User: The target is bacterial methylated-DNA--protein-cysteine methyltransferase: MKTGSAPCTIYFRSPIGPVRLMGTESSLTALDFIEKMGTDDTPNPPAVLKETYAQLDGYFKGHRTVFSLPLAPEGTEFQQKVWRELKKIPFGQTAAYGDIARAMGRPKAYRAVGGANNKNPISIIIPCHRIVGSDKTLTGYGGGLWRKAWLLKHEKIKIVDDRILS

The starting minibinder is: SAKEELKKLFEKLKKYLKDKQVDFFFWLVNRNKVEEAIQFIKNLIEYYADDPEAQKILKEALEVAKEWREELKSQ

Predicted starting complex, target first:
């Protein structure tokens, strides 16, 4: 068995569905929307998961706009680069897939950026919901377009005809 | 129509739902986002699993939303 890194799980009941939080003693590794609240919470969960729970609660209550948590999402080197660029998008702002591709020095890779965005294992905190099409459309979201719309409206972004305004 | 019946059911739900949830629902319905409305209602059914009165109204709303989806397919 690997030392001290056994994954732990807790659940958060959000206004847009149950969330599974997974992590180790040192890092958050997953935040996923699930269909039903789980019943297999890790007893005495690591401090990082308790802190994630508290920060997520503050986000949904409208008084937290920045997350400060150690993240360890699993993925390829390319995916990791995409997720690092996604983290730079502030609350209440958006970026296009092409903007991320250019920031990575790979301007032709926008479809691959979209793929990495959809594979984001830590929703909300790595803000894949803040990525939109170059025409401002709400394209693709692993948790469903209604959750993406909800999150953007929560962040005070206006949406008309499936497009963000400014 | 199914759309208007659905709105009436959500008026009954206002005593259970937070204002943001009500606002989001009507925003979806007013834009004819029927699939998203269905998924949002399913989310609310899970969220209010321990409230039998809300559950009854939400399950009716789900069925009306499915009827609305069929009406839109005929356009």
């Amino acid at each position: 068995m690997k030392t001290g890194s056994a994954p732990c799980t807790i659940y958060f009941r959000s206004p847009i569905g149950p969330v599974r939080l997974m992590g180790t003693e040192s890092s958050l590794t997953a935040l996923d929307f699930i269909e039903k609240m789980g019943t297999d919470d890790t007893p005495n969960p690591p401090a990082v998961l308790k802190e994630t729970y508290a920060q997520l609660d503050g986000y949904f209550k409208g008084h937290r706009t920045v997350f400060s948590l150690p993240l360890a999402p699993e993925g390829t080197e390319f995916q990791q680069k995409v997720w690092r660029e996604l983290k730079k998008i502030p609350f209440g702002q958006t970026a296009a897939y092409g903007d991320i591709a250019r920031a990575m020095g790979r301007p032709k890779a926008y479809r691959a950026v979209g793929g990495a965005n959809n594979k984001n294992p830590i929703s909300i905190i790595i803000p894949c919901h803040r990525i939109v099409g170059s025409d401002k459309t709400l394209t693709g979201y692993g948790g469903g377009l209604w959750r993406k719309a909800w999150l953007l409206k929560h962040e005070k972004i206006k949406i008309v005809d499936d497009r963000i305004l400014s | 129509s199914a759309k208007e019946e659905l709105k009436k059911l959500f008026e009954k739900l206002k005593k259970y739902l937070k204002d943001k949830q009500v606002d989001f629902f009507f925003w979806l319905v007013n834009r004819n986002k029927v699939e998203e409305a269905i998924q949002f209602i399913k989310n609310l059914i899970e969220y209010y699993a321990d409230d039998p009165e809300a559950q009854k109204i939400l399950k009716e709303a789900l069925e009306v939303a499915k009827e609305w989806r069929e009406e839109l397919k005929s356009q």

Model: All structures and binding changes here are computed predictions, not observations.

User: The binder's Trp27, in helix 2, rests against the target's Ala149, Lys153 and Ile159. If I introduce Trp27Tyr, does binding go down?

Model: Yes, predicted binding drops. Tyrosine keeps those partners and hydrogen-bonds to the target's Asp162, but the binder's Lys20 and Asn43 lose hydrogen bonds, which may outweigh the gains.

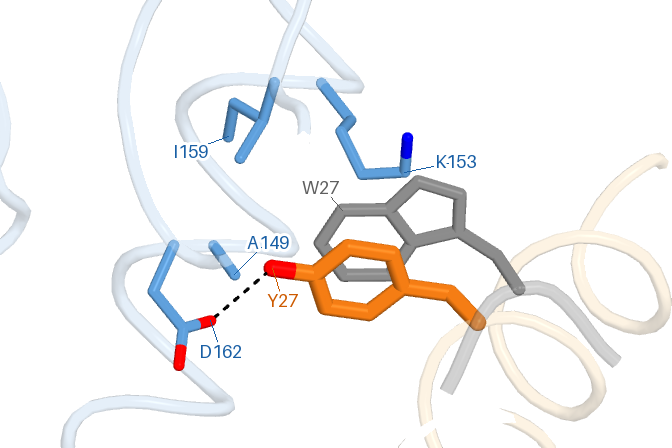
Trp27Tyr, old side chain gray and new orange, with target Ala149, Lys153, Ile159 and Asp162 in blue. Throughout, dashed lines are the polar contacts of just the one model drawn; the description keeps to bonds found in a majority of the models.

User: If that same tryptophan instead undergoes Trp27Gln, which direction would binding move?

Model: Sharply downward, most likely. No reliable binding arrangement emerges, suggesting this patch needs a broad ring.

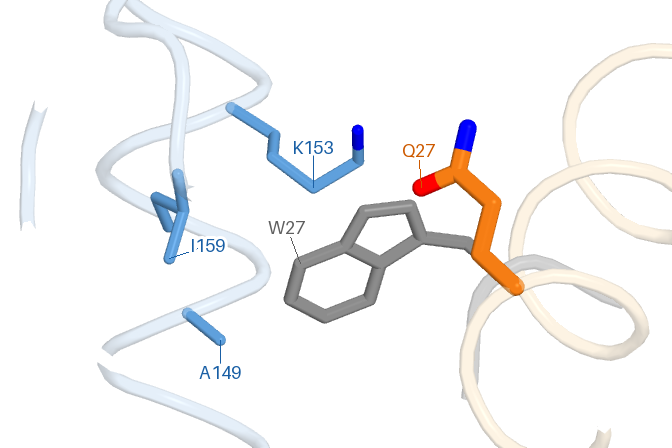
Trp27Gln, overlaid on the earlier pose, with target Ala149, Lys153 and Ile159.

User: In helix 3, the binder's Glu36 leans on the target's Trp146. Quick sanity check on Glu36Lys: gain, loss, or wash?

Model: A large predicted loss, with no convincing complex. Reversing the charge may be responsible.

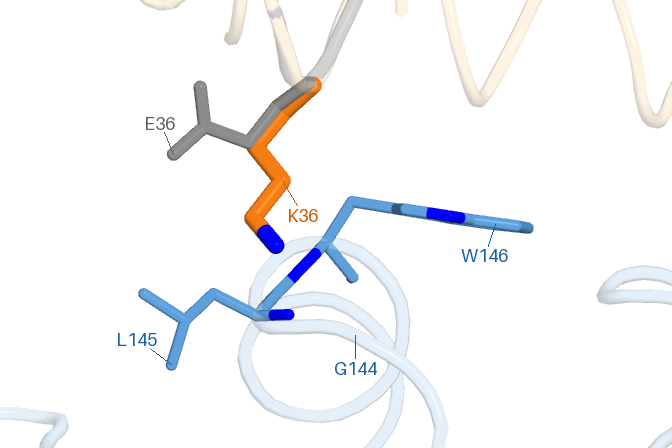
Glu36Lys, overlaid on the earlier pose, with target Gly144, Leu145 and Trp146.

User: Phe24, in the binder's helix 2, nestles among the target's Trp146, Ala149, Trp150 and Lys153. What happens with Phe24Gln?

Model: Modelled binding gets much weaker, and the binder's placement becomes uncertain. A polar amide probably cannot replace a ring in this largely hydrophobic pocket.

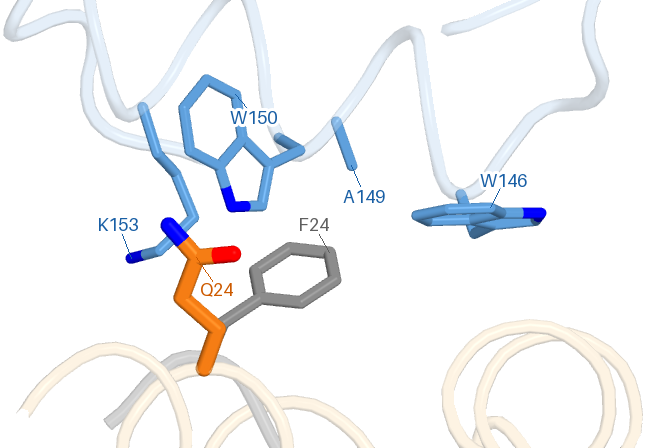
Phe24Gln, overlaid on the earlier pose, with target Trp146, Ala149, Trp150 and Lys153.

User: Asn43, in the binder's helix 3, hydrogen-bonds to the target's backbone at Pro15 and Gly17 and touches Ile16 and Trp146. Is Asn43Arg harmful or helpful?

Model: Very harmful, the prediction says, leaving no dependable pose. Arginine is probably too long to sit so near the target's loop.

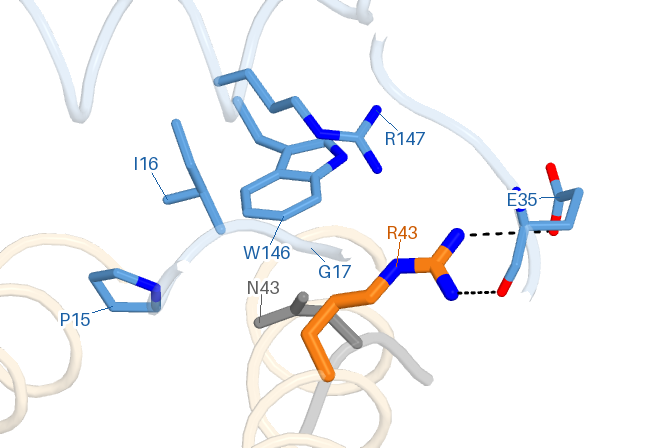
Asn43Arg, with target Pro15, Ile16, Gly17 and Trp146.

User: The binder's Gln39, one turn earlier, also touches the target's Trp146. Might Gln39Asn make this a weaker binder?

Model: Not weaker, just about equivalent in the model. The shorter amide still reaches Trp146, which may suffice. The starting design remains the running best.

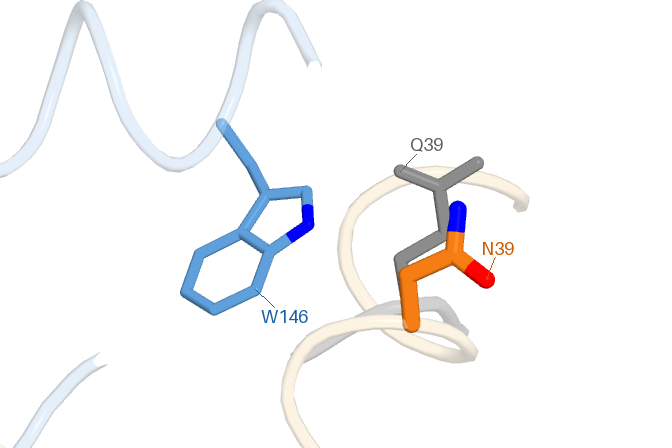
Gln39Asn, with target Trp146.

User: Back to the binder's Glu36 and Asn43, which share the target's Trp146. If I introduce Glu36Leu and Asn43Asp, does binding go down?

Model: Yes, predicted binding drops steeply, with no trustworthy pose. Removing one carboxylate or burying another could be costly, but this step cannot separate the swaps.

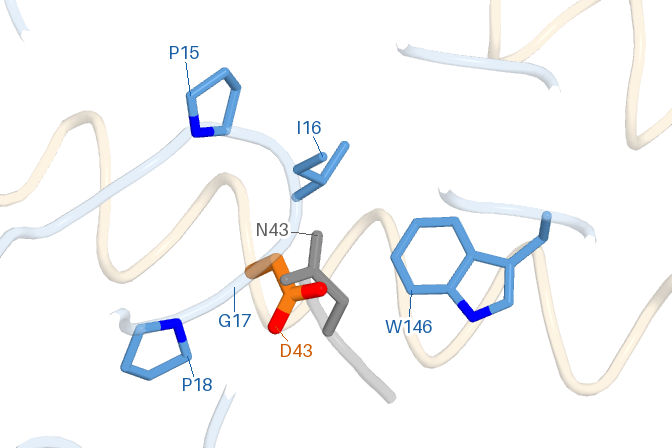
Asn43Asp, with target Pro15, Ile16, Gly17 and Trp146.

User: Glu46, in the binder's helix 3, touches the target's Pro18 and Lys36 and hydrogen-bonds to its Met37 backbone. If the running best acquires Glu46Lys plus Asn43Leu beside the same target loop, where would binding move?

Model: Far downward, most likely. No credible complex is available to explain it, though leucine might crowd the loop.

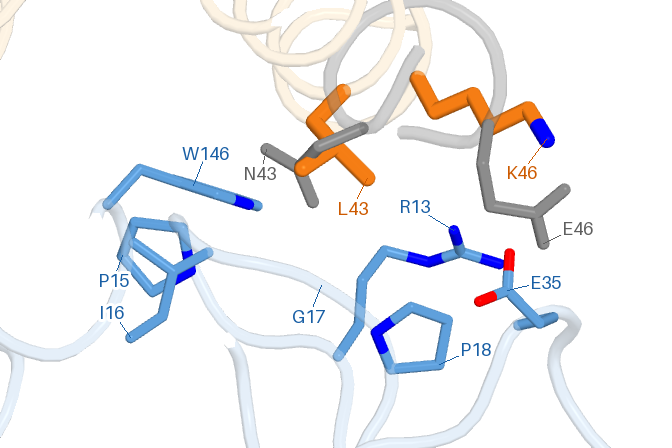
Asn43Leu and Glu46Lys, with target Arg13, Ile16, Pro18 and Trp146.

User: Lys20, in the binder's helix 2, lies against the target's Trp150 and hydrogen-bonds to His154. Lys20Glu: gain, loss, or wash?

Model: A predicted gain, so it joins the running best. Glutamate contacts the target's Lys153 and forms a salt bridge with Lys156. An acid plausibly suits this positively charged edge better.

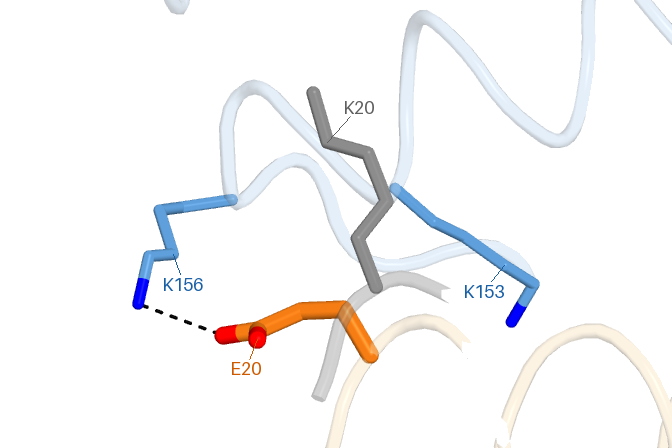
Lys20Glu, with the old binder overlaid on the new pose, beside target Lys153 and Lys156.

User: The binder's Trp27 now also hydrogen-bonds to the target's Asp161 backbone, while Glu36 still meets target Trp146. What happens if we go with Trp27Tyr and Glu36Asp?

Model: Nothing really; computed binding is roughly unchanged, and neither is kept. Tyrosine touches only the target's Lys153, while aspartate preserves the charge and the Trp146 contact. The contacts don't explain why tyrosine is tolerated this time.

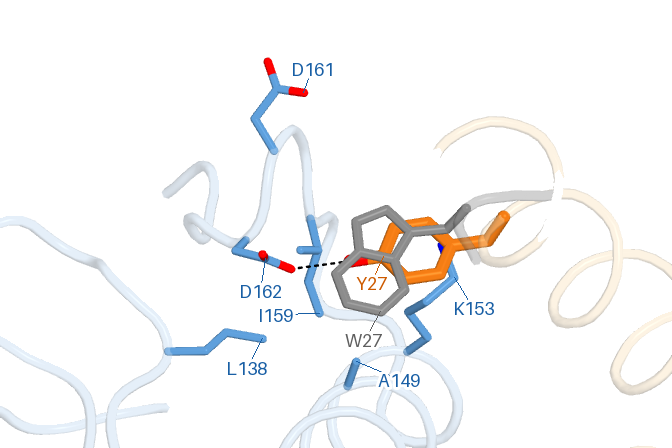
Trp27Tyr, with target Ala149, Lys153, Ile159 and Asp161.

User: Phe40, in the binder's helix 3, sits against the target's Ile16, Trp146 and Trp150. Is Phe40Trp harmful or helpful?

Model: Very harmful, according to the model. Tryptophan retains all three partners and adds a hydrogen bond to the target's Pro15 backbone, so the contacts offer no explanation. Its bulk may strain the fit.

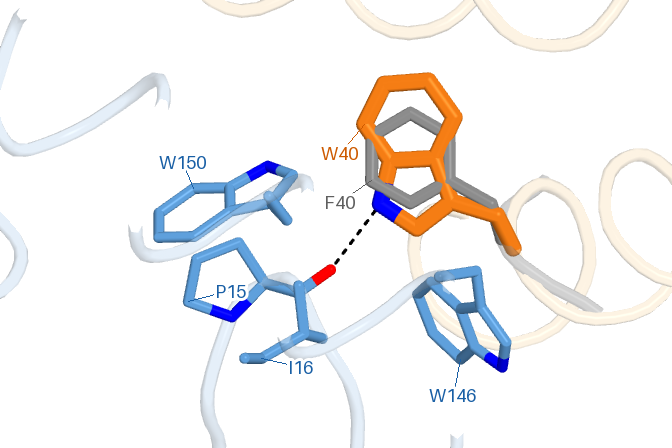
Phe40Trp, with target Pro15, Ile16, Trp146 and Trp150.

User: I was wondering whether Phe40Leu, in that same pocket, makes this a weaker binder.

Model: Yes, it is predicted to be much weaker. Leucine only grazes the target's Pro15, Ile16 and Trp146, probably underfilling the space that phenylalanine occupies.

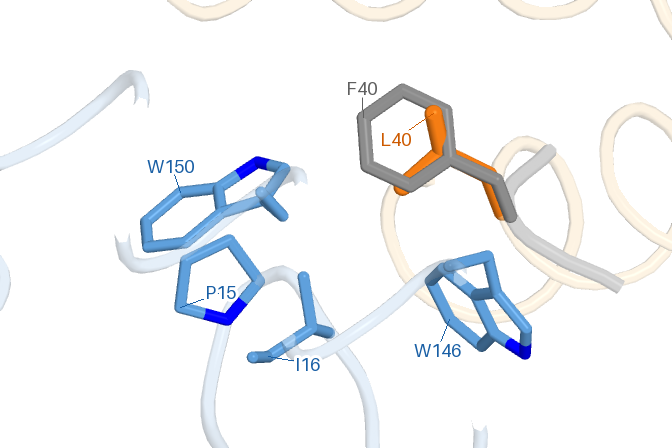
Phe40Leu, with target Pro15, Ile16, Trp146 and Trp150.

User: Gln21, in the binder's helix 2, touches the target's Trp150. Binder Asn43 now contacts target Ile16 and Gly17, hydrogen-bonding to the former's backbone. If I introduce Gln21His and Asn43Ala, does binding go down?

Model: No, predicted binding goes up, and both swaps carry forward. Histidine rests on the target's Pro15 and hydrogen-bonds to its backbone, while alanine meets Trp146. A small side chain may let the helix settle more snugly, but neither swap can be credited alone.

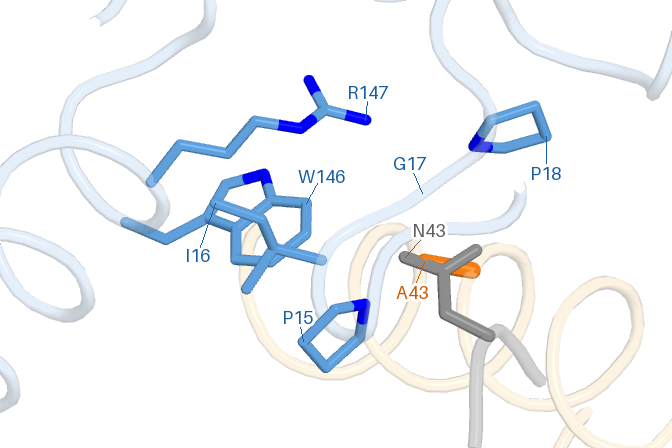
Asn43Ala, with target Pro15, Ile16, Gly17 and Trp146.

User: Arg31, in the binder's helix 2, forms a salt bridge with the target's Asp162, and binder Phe40 touches target Trp146. If the running best acquires Arg31Glu and Phe40Tyr, which way would binding move?

Model: Probably nowhere; the prediction stays flat, and neither is kept. Glutamate loses the bridge and sits near the target's like-charged Asp161, while tyrosine contacts Trp146 and Trp150. The effects may cancel, or both may be small.

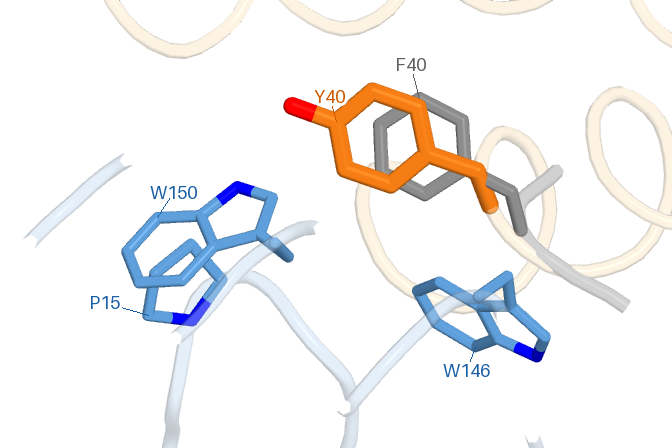
Phe40Tyr, with target Pro15, Trp146 and Trp150.

User: The binder's Glu46 contacts the target's Pro18, Lys36 and Met37, and its backbone hydrogen-bonds to target Arg13. Glu46Lys alone: gain, loss, or wash?

Model: A predicted wash, so glutamate stays. Lysine keeps the Arg13 and Pro18 contacts and bonds to the target's Glu35 backbone. That tolerance hints that Asn43Leu drove the earlier paired loss, although the surrounding design has changed.

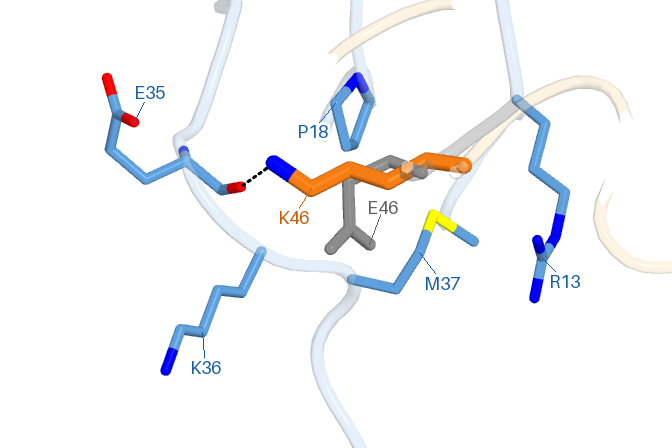
Glu46Lys, with target Arg13, Pro18, Glu35, Lys36 and Met37.

User: The binder's Phe24 still lies among the target's Trp146, Ala149, Trp150 and Lys153. What happens if we go with Phe24Trp?

Model: Expected binding gets much weaker. The new ring loses Trp146, and the binder's Glu20, His21 and Trp27 each lose a contact, suggesting that the extra bulk displaces helix 2.

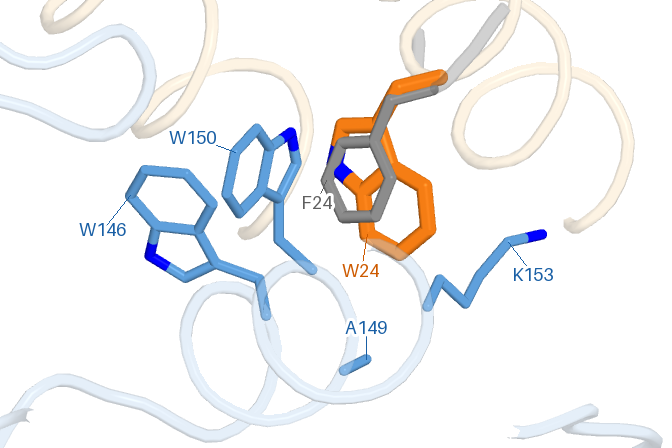
Phe24Trp, with target Trp146, Ala149, Trp150 and Lys153.

User: Ala49, in a binder loop, just brushes the target's Arg13. Is Ala49Lys harmful or helpful?

Model: Helpful, by the prediction, and it is kept. Lysine lies against Arg13 despite their like charges. Binder Glu46 gains a salt bridge to that arginine and binder Glu20 a hydrogen bond to target His154, while the binder's His21, Lys33 and Ala43 each lose an interaction. The added packing and these shifts may outweigh the repulsion, though the cause is unclear.

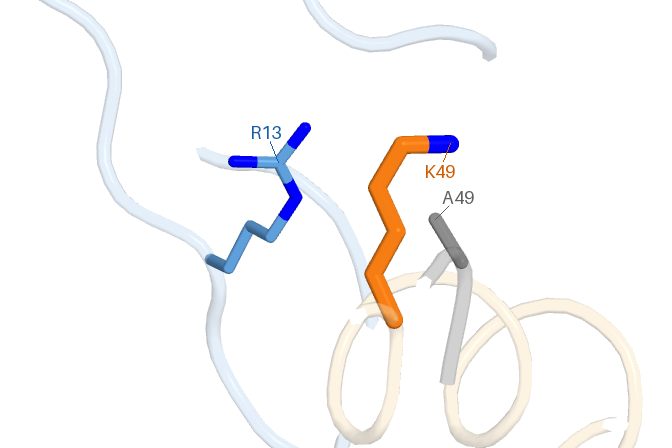
Ala49Lys, with target Arg13.

User: Which design is best overall?

Model: The one carrying Lys20Glu, Gln21His, Asn43Ala and Ala49Lys, which has a confidently modelled interface and far better predicted binding than the start: SAKEELKKLFEKLKKYLKDEHVDFFFWLVNRNKVEEAIQFIKALIEYYKDDPEAQKILKEALEVAKEWREELKSQ

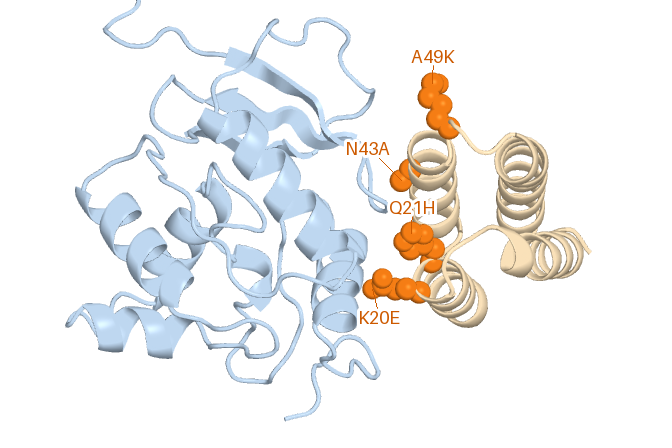
The final complex, target pale blue and binder pale orange, with side chains changed from the start as orange spheres.

User: What does this target want from a binder?

Model: The predictions favor a closely fitted aromatic core: binder Phe24 and Phe40 against the target's Trp146 and Trp150, and binder Trp27 across the target's Ala149, Lys153 and Ile159. Tryptophan at 24 or 40, leucine at 40, and glutamine at 24 or 27 all fare badly. Tyrosine breaks even at 27 or 40 in paired swaps, but loses at 27 alone.

Around that core, they favor an acid at binder position 20 near the target's lysines and His154, plus an acid at 36 and either amide at 39 against target Trp146. Facing the target's Arg13 to Pro18 stretch, they favor histidine at 21 together with a small alanine at 43, and lysine at 49, while 46 accepts either charge. Binder Tyr47 also covers that stretch, though no swap tests it. The predictions argue against lysine at 36 and arginine at 43, and, less certainly, against leucine or aspartate at 43.